# Side-chain replacements in a minibinder against a MOSC-domain containing protein

Target, a MOSC-domain containing protein: MRLVSLQVGKIKDYEKFKSAFIKDIYLQNAFISTLGLSENEIADTKNHGGVFKAIFANATSNYKLWEEFLGKKLRYGAMGENLSLSGLDEKSVCVGDIHRLGEVVLQVSEPRSPCVKISKVHQKNDFCAKIFESGLSGWYYRVLKEGKCSVNTSLEITQKHPAKLSIMELNRLFYEPKTFLKQNPNLKEKIEQVKDILSKEWQKSIALRLKNQYDTSYMHNL

Starting minibinder: GKEEENRLLSMFIDAFLRYEASNGENKDALRELYRLERTSPPRLQRLFAFMIEQLQKELAARAAQ

Predicted starting complex, target first:
């Protein structure tokens, strides 16, 4: 497991919105603080860059799928990640896992929720749908220990969370909640073991799925 | 078909951006988001429902500052 690429973004104008989604400023090394990378611009500072979302990571193994889907070559950071990591993915990365990257200690906090803006950025209307259906979302880290890291540094798993709730399992819960819960009867117990690691907003969204109360029917009354 | 899904996705994205740009005040855009979620094929319904939920969560977080 290795840091393959380290990048930050600047705010760019897209016709109807601004975004720093594309990370195309490549670094050989950086200092990671509890708020992430200082070189990284954030288009919405009121609602982004908190300790639960300090660093966005993505698996390099997923890039072939996205290049095939988009019909073009991609550079690392094209999915919005700061850290492009080899040797792990959404199936192996679990909520609460502790990773070491050089001097930095990171904890897996939550999946990255795809947004329809990614479809505009890549000029393919169904790209957000592809990410949602695949569960290959990437994930966020919170920073437990600040420090320096460099490209090609080994990534070490220093602790596996005992619940073993993967990023993929959470993504499947949101994609097909009824089917996935029936097929995975221990999922509720796993989620309970990590609830304090997840943000309050994630806990609320998950609770609706567990109670089968994610009903969109109230939307028909507007 | 593929053309129909692409059209529905384009309409959803446009309404999404209008609703977000208004910070949740454009009720006509919100009604269009729900209409598309309700009337689209099942595959797109799942996506649209999830996208509306995530956007409303984000807008609620902005209001709380």
């Amino acid at each position: 497991m290795r840091l393959v690429s380290l990048q930050v973004g600047k705010i760019k104008d897209y016709e109807k919105f601004k975004s720093a989604f594309i990370k195309d400023i490549y670094l050989q090394n950086a200092f990671i603080s509890t708020l992430g990378l200082s070189e990284n611009e954030i288009a919405d500072t009121k609602n982004h860059g908190g300790v639960f979302k300090a660093i966005f990571a993505n698996a390099t193994s997923n890039y072939k799928l996205w290049e095939e889907f988009l019909g073009k070559k991609l550079r690392y950071g094209a999915m919005g990640e700061n850290l492009s990591l080899s040797g792990l993915d959404e199936k192996s990365v679990c909520v609460g896992d502790i990773h070491r990257l050089g001097e930095v200690v990171l904890q897996v906090s939550e999946p990255r929720s795809p947004c329809v803006k990614i479809s505009k950025v890549h000029q393919k209307n169904d790209f957000c749908a592809k990410i949602f259906e695949s569960g290959l979302s990437g994930w966020y880290y919170r920073v437990l220990k600040e420090g320096k890291c460099s490209v090609n540094t080994s990534l070490e798993i220093t602790q596996k969370h005992p619940a073993k709730l993967s990023i993929m399992e959470l993504n499947r819960l949101f994609y097909e909640p009824k089917t996935f819960l029936k097929q995975n009867p221990n999922l509720k117990e796993k989620i309970e073991q990590v609830k304090d690691i997840l943000s309050k907003e994630w806990q609320k969204s998950i609770a609706l799925r567990l109670k089968n109360q994610y009903d969109t029917s109230y939307m028909h009354n507007l | 078909g593929k053309e129909e899904e692409n059209r529905l996705l384009s309409m959803f994205i446009d309404a999404f951006l209008r609703y977000e740009a208004s910070n949740g005040e454009n009720k006509d855009a919100l009604r269009e988001l729900y209409r598309l979620e309700r009337t689209s094929p099942p595959r797109l319904q799942r996506l649209f429902a999830f996208m509306i939920e995530q956007l409303q969560k984000e807008l609620a977080a902005r209001a709380a500052q």

All structures and outcomes here are computed, and each verdict rests on how a model scores the predicted interface, with nothing measured experimentally.

## Asparagine 6 to aspartate

This replacement is predicted to be harmless relative to the template, the best design so far and here the starting one. In the binder's first helix, Asn6 hydrogen bonds to target Asn125. Aspartate has nearly the same shape, keeps the bond and adds some packing against Asn125. The template stays.

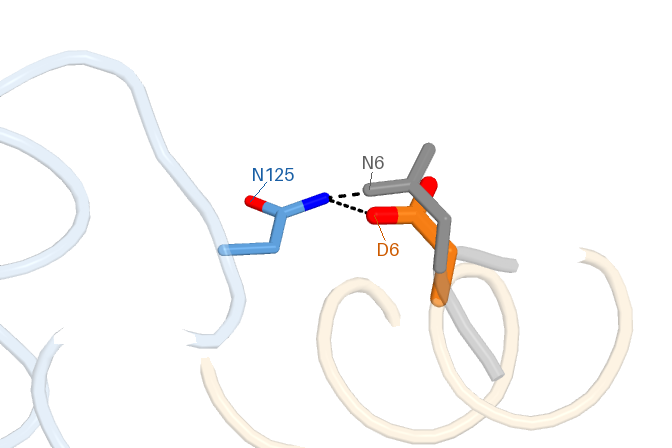
Asparagine 6 to aspartate beside target Asn125, with the old side chain gray, the new one orange and target residues blue. Each close-up shows one of several predicted models, with close polar atoms joined by dashes; the text follows the consensus of the predictions, so the two can differ.

## Tyrosine 34 to arginine and leucine 47 to methionine

The variant is level with the template by the score and is not kept. In helix 2, Tyr34 rests on target Met219 and Leu222, whereas arginine finds no stable partner. In helix 3, Met47 retains leucine's contacts with target Ala129 and Phe132 but loses Cys128. The tyrosine's packing appears dispensable.

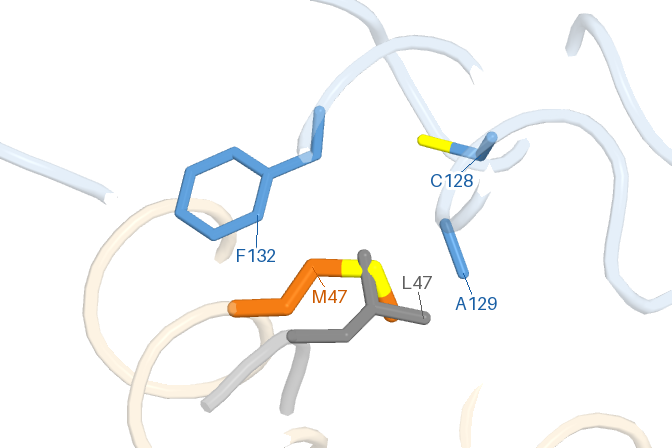
Leucine 47 to methionine, with target Cys128, Ala129 and Phe132.

## Aspartate 14 to isoleucine and phenylalanine 50 to tyrosine

The pair is computed to be strongly unfavorable and is discarded. In the template, Asp14 forms a salt bridge with target Lys16, and Phe50 lies against target Ser113, Phe132 and Phe174. Isoleucine removes the charge, while tyrosine brings a hydroxyl to a largely aromatic patch. The model cannot place the variant reliably, and either change could be responsible.

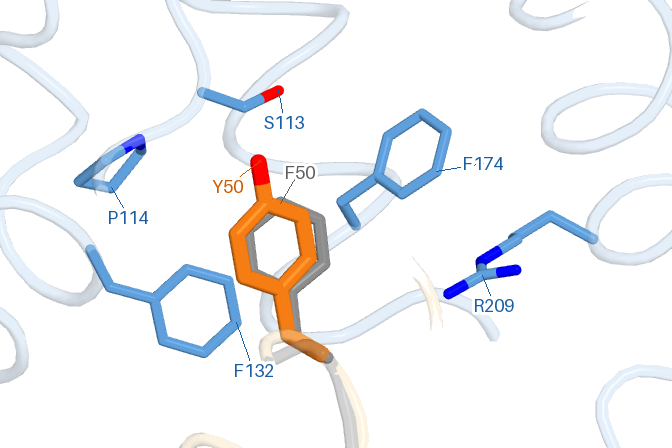
Phenylalanine 50 to tyrosine, laid onto the template's pose, with target Ser113, Pro114, Phe132, Phe174 and Arg209.

## Leucine 9 to methionine and phenylalanine 16 to lysine

By the model, this variant is far less likely to bind, so the template stands. Binder Leu9 contacts target Asn125 and Asp126, and binder Phe16 covers target Cys115 and Val116. No dependable arrangement emerges for the variant. A charge on that nonpolar surface seems the likelier problem, although the two replacements are not separated.

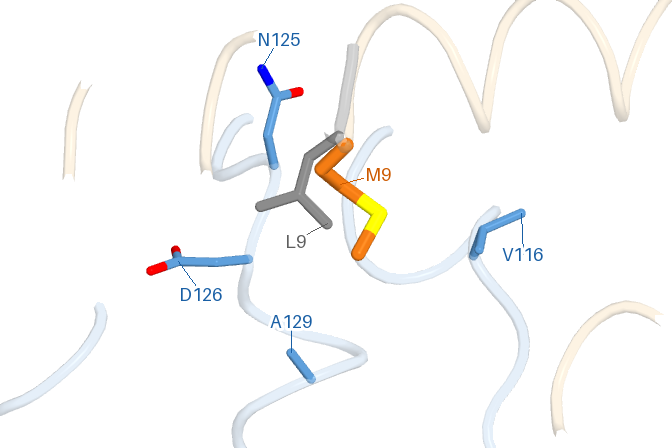
Leucine 9 to methionine, superimposed on the template's pose, with target Val116, Asn125, Asp126 and Ala129.

## Leucine 17 to glutamate

This single replacement is predicted to be very harmful and is dropped. Leu17, in helix 1, packs against target Lys16, Phe17 and Lys117, while glutamate touches only Lys120. The salt bridges from binder Asp14 and Glu20 also disappear, as does the contact of binder Phe16 with target Cys115. Despite the nearby positive charges, the site seems to favor a nonpolar group against the aromatic ring and the lysines' hydrocarbon stems.

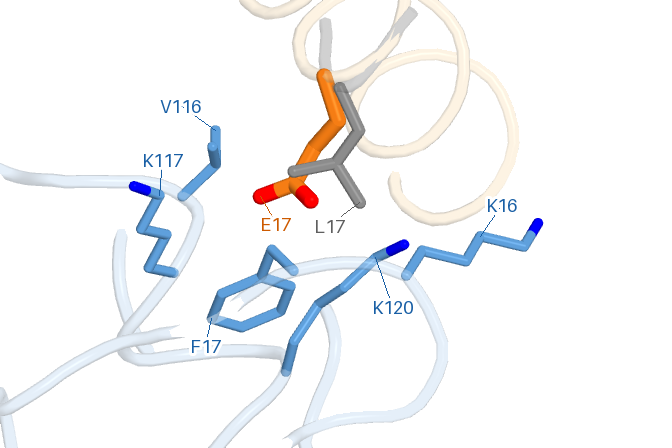
Leucine 17 to glutamate, with target Lys16, Phe17, Val116, Lys117 and Lys120.

## Glutamate 20 to leucine and methionine 51 to threonine

The variant is greatly inferior by the score and is set aside. Glu20 pairs with target Lys117, and Met51 reaches target Pro114, Cys115, Val116 and Cys128. Leucine cannot form the salt bridge, and the short, branched threonine may lack the reach. With the variant's placement uncertain, neither explanation can be singled out.

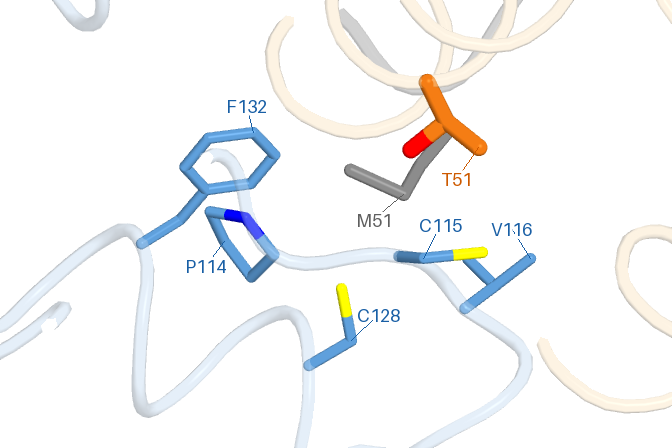
Methionine 51 to threonine, with target Pro114, Cys115, Val116, Cys128 and Phe132.

## Leucine 17 to phenylalanine

The replacement is computed to be highly unfavorable, and leucine stays. No trustworthy model of the complex results. The larger, rigid ring may not fit where leucine meets target Lys16, Phe17 and Lys117. Together with the glutamate result, this suggests that position 17 depends on shape as well as nonpolar character.

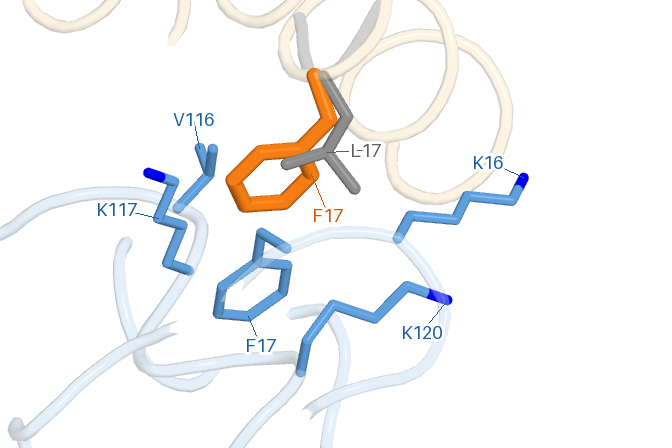
Leucine 17 to phenylalanine, laid onto the template's pose, with target Lys16, Phe17, Val116, Lys117 and Lys120.

## Tyrosine 34 to lysine and arginine 38 to lysine

These replacements are predicted to be harmless and are not carried forward. Lys34 gives up the tyrosine's packing on target Met219 and Leu222. Arg38 only grazes target Met219, whereas Lys38 settles against His220. Exchanging these helix 2 contacts appears to matter little.

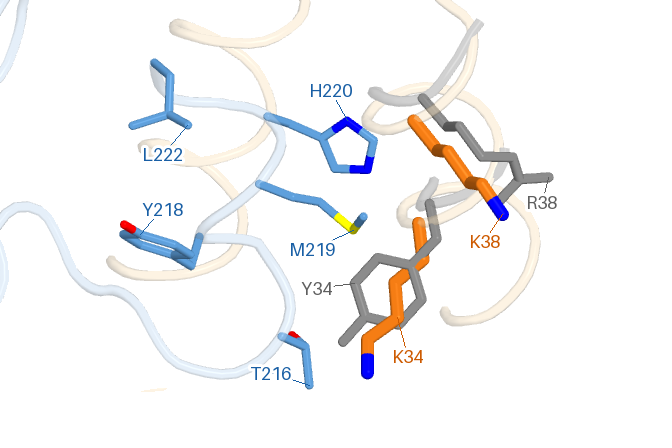
Tyrosine 34 and arginine 38 to lysine, with target Thr216, Tyr218, Met219, His220 and Leu222.

## Arginine 38 to glycine and alanine 61 to valine

By the model, the variant is about as likely to bind as the template, which is retained. Gly38 trades arginine's glancing contact with target Met219 for an equally faint one with Tyr218. Late in helix 3, Ala61 has no consistent partner, and valine just brushes target Glu201. Both positions seem peripheral.

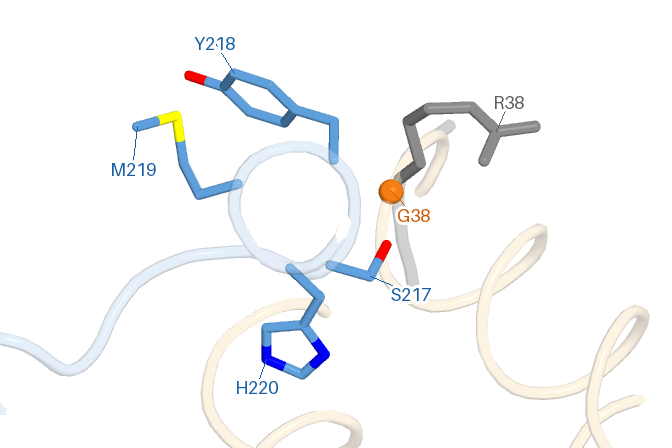
Arginine 38 to glycine, with target Ser217, Tyr218, Met219 and His220.

## Glutamine 54 to methionine and lysine 57 to methionine

This variant is superior by the score and becomes the template. In helix 3, Gln54 hydrogen bonds to target Ser113. Met54 forfeits that bond but packs on both Ser113 and Phe174. Lys57 leans on target Glu201, and Met57 extends the contact to Ser205. Broader packing by flexible, nonpolar chains plausibly outweighs the lost bond and the loss of binder Phe16 and Met51 contacts with target Cys115. The credit belongs to the pair.

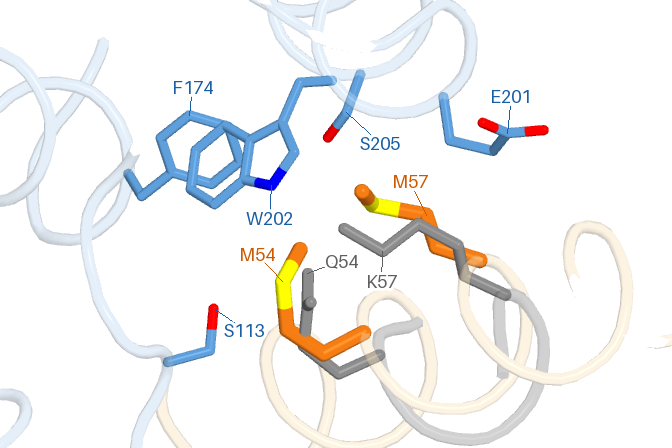
Glutamine 54 and lysine 57 to methionine, with target Ser113, Phe174, Glu201, Trp202 and Ser205.

## Serine 10 to glutamine and phenylalanine 12 to glycine

The combination is predicted to be harmful and is not adopted. Gln10 hydrogen bonds to target Asn125, which serine scarcely reaches, and binder Arg43 gains a salt bridge to target Asp126. However, Gly12 loses the ring's contact with target Val116, and binder Met51 parts from target Pro114 and Cys128. Lost packing, perhaps with glycine loosening helix 1, may outweigh the polar gains.

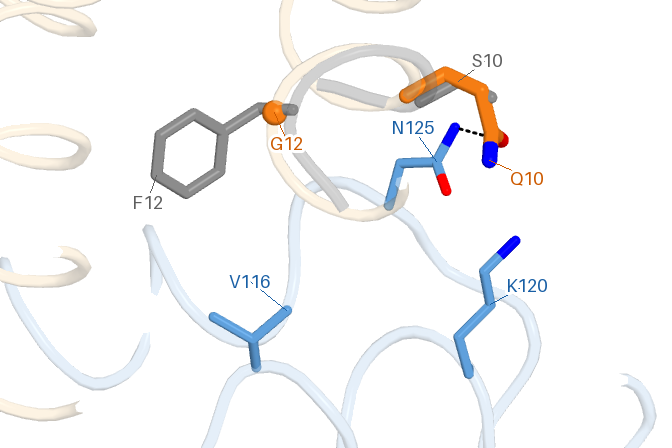
Serine 10 to glutamine and phenylalanine 12 to glycine, with target Val116, Lys120 and Asn125.

## Glutamate 20 to aspartate and leucine 47 to phenylalanine

By the model, this variant is more likely to bind, and it takes over as the template. Asp20 preserves the salt bridge to target Lys117 with a shorter chain. Phe47 keeps leucine's contacts with target Cys128, Ala129 and Phe132 and also reaches Val116. Binder Phe16 regains target Cys115 and Leu17 adds Lys120, although Phe50 and Met54 each lose a contact. Fuller coverage of this nonpolar patch is a reasonable explanation, but the ring is not tested alone.

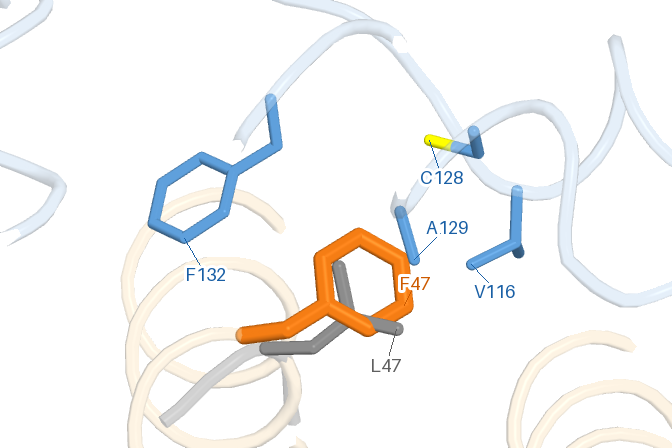
Leucine 47 to phenylalanine, with target Val116, Cys128, Ala129 and Phe132.

## Aspartate 14 to tyrosine and arginine 38 to histidine

The variant is inferior by the score and is not retained. Tyr14 packs on target Lys16, which Asp14 only skims in this template, and His38 loses arginine's contact with target His220. Some packing appears elsewhere, but binder Asp20 loses its salt bridge, and Phe16 and Leu17 lose target Cys115 and Lys120, respectively. Since position 38 tolerates even glycine in another variant, disturbance of helix 1 by tyrosine is the more plausible cause.

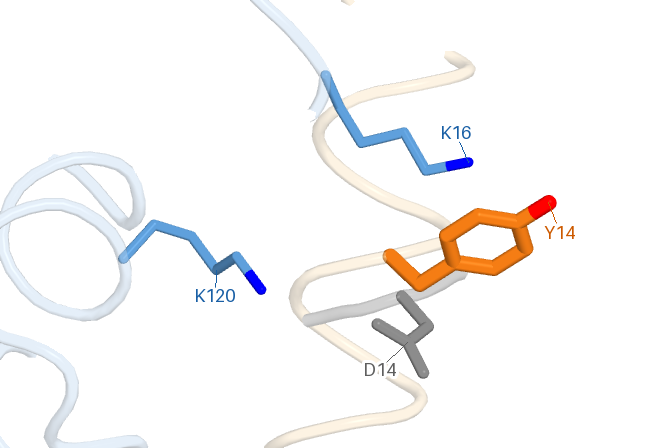
Aspartate 14 to tyrosine, with target Lys16 and Lys120.

## Methionine 51 to glutamine

This replacement is computed to be favorable and is carried into a new template. Met51 packs on target Pro114, Cys115, Val116 and Cys128. Glutamine, of similar length, still packs on Cys115 and Val116 and now hydrogen bonds to the backbone of Pro114 and Val116. Its amide probably satisfies main-chain groups that methionine only covers and that threonine may be too short to reach. Binder Phe16 also gains target Lys117, and binder Leu30 gains target Leu222.

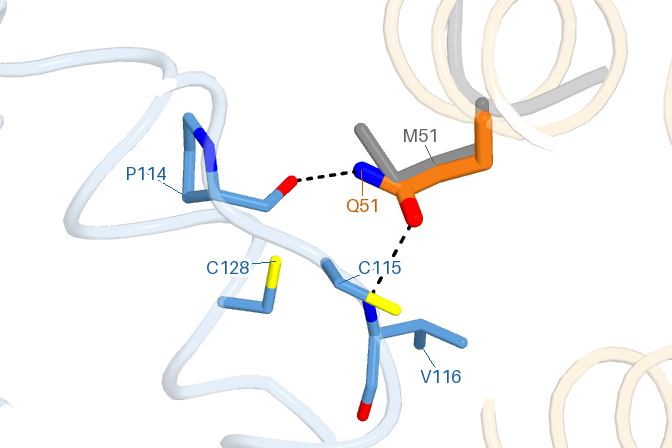
Methionine 51 to glutamine, with target Pro114, Cys115, Val116 and Cys128.

## Leucine 9 to tyrosine and tyrosine 34 to alanine

The pair is computed to be neutral, leaving the template in place. Tyr9 keeps target Asn125 and Asp126 and adds Ala129. Ala34 exchanges target Met219 and Leu222 for Tyr218, which binder Leu30 and Ile52 also come to touch, while Ile13 loses target Lys120. The added contacts bring no evident net gain.

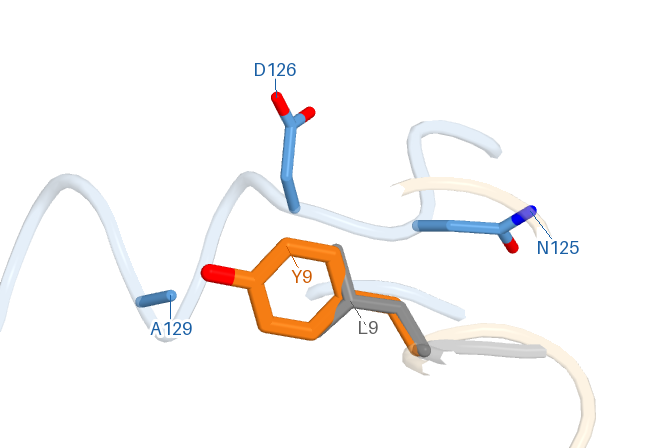
Leucine 9 to tyrosine, with target Asn125, Asp126 and Ala129.

## Serine 10 to lysine

This replacement is predicted to be harmless and is not kept. Like serine, lysine makes only marginal contact with target Asn125, so it presumably points mostly into solvent. Binder Leu30 and Tyr34 lose target Leu222 and Met219, respectively, without apparent cost.

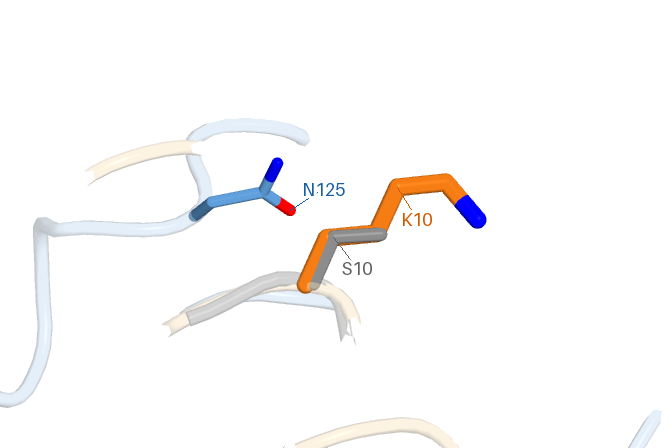
Serine 10 to lysine, with target Asn125.

## Glutamate 37 to aspartate

By the score, the variant is comparable to the template, which remains. Glu37 lightly touches target Thr216 and His220. The shorter aspartate hydrogen bonds to His220, while binder Leu30 loses target Leu222. A new bond from this part of helix 2 seems to count for little.

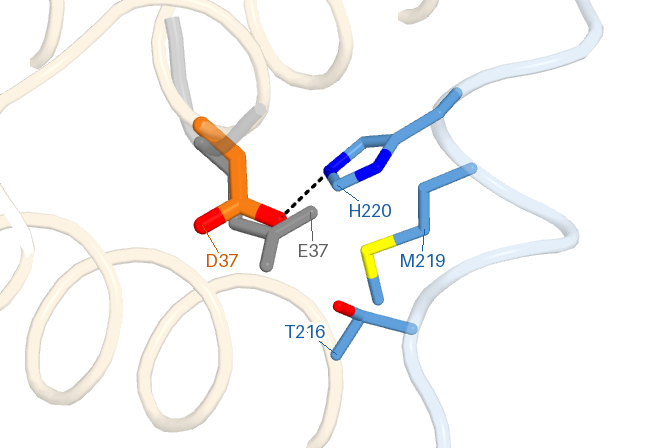
Glutamate 37 to aspartate, with target Thr216, Met219 and His220.

## Tyrosine 34 to asparagine and phenylalanine 50 to methionine

By the model, this variant is neither more nor less likely to bind, and it is not adopted. Asn34 contacts target His220 in place of Met219 and Leu222. Met50 retains target Pro114 and Phe132, loses Ser113 and Phe174, and forms a backbone hydrogen bond with Tyr214. A flexible nonpolar chain can apparently stand in for the ring.

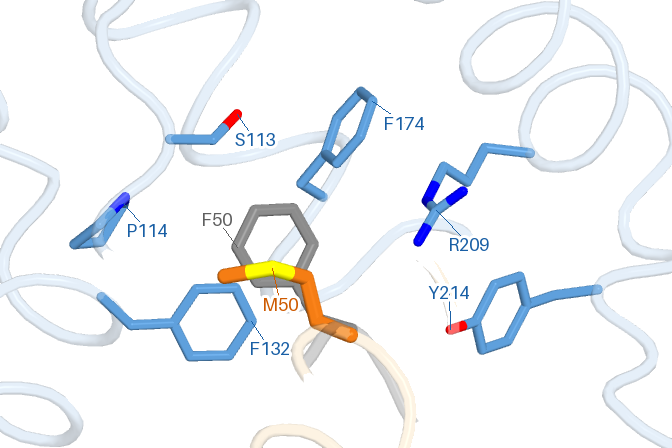
Phenylalanine 50 to methionine, with target Ser113, Pro114, Phe132, Phe174, Arg209 and Tyr214.

## The final design and what the target favors

The best design overall is the variant that introduces Gln51, which also carries Asp20, Phe47, Met54 and Met57. It is far superior to the starting design by the score, and its interface is predicted with confidence.

Final minibinder: GKEEENRLLSMFIDAFLRYDASNGENKDALRELYRLERTSPPRLQRFFAFQIEMLQMELAARAAQ

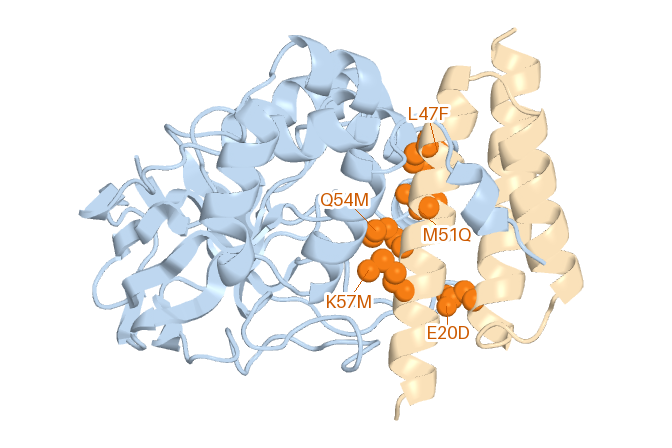
The final complex, with the target pale blue, the binder pale orange and side chains that differ from the start as orange spheres.

The predictions favor an interface carried by helices 1 and 3 around target residues 113 to 117. In helix 1, Ile13 and Phe16 cover target Val116, and Leu17 fits against target Phe17 and the neighboring lysines. Acidic residues at 14 and 20 pair with target Lys16 and Lys117.

In helix 3, the model favors large nonpolar side chains at 47 and 50 against target Phe132, methionines together at 54 and 57, and glutamine at 51 to bond with the target backbone. The salt bridges from binder Arg43, Glu53 and Arg62 to target Glu133, Arg209 and Asp44 are present at both start and finish, but their value is untested. Positions 6, 9, 10, 34, 37, 38 and 61 each accept some change without predicted gain.

The clearest replacements to avoid are glutamate and phenylalanine at 17. Evidence from paired replacements also cautions, less firmly, against glycine at 12, lysine at 16, tyrosine at 50, threonine at 51 and loss of the acid at 14 or 20.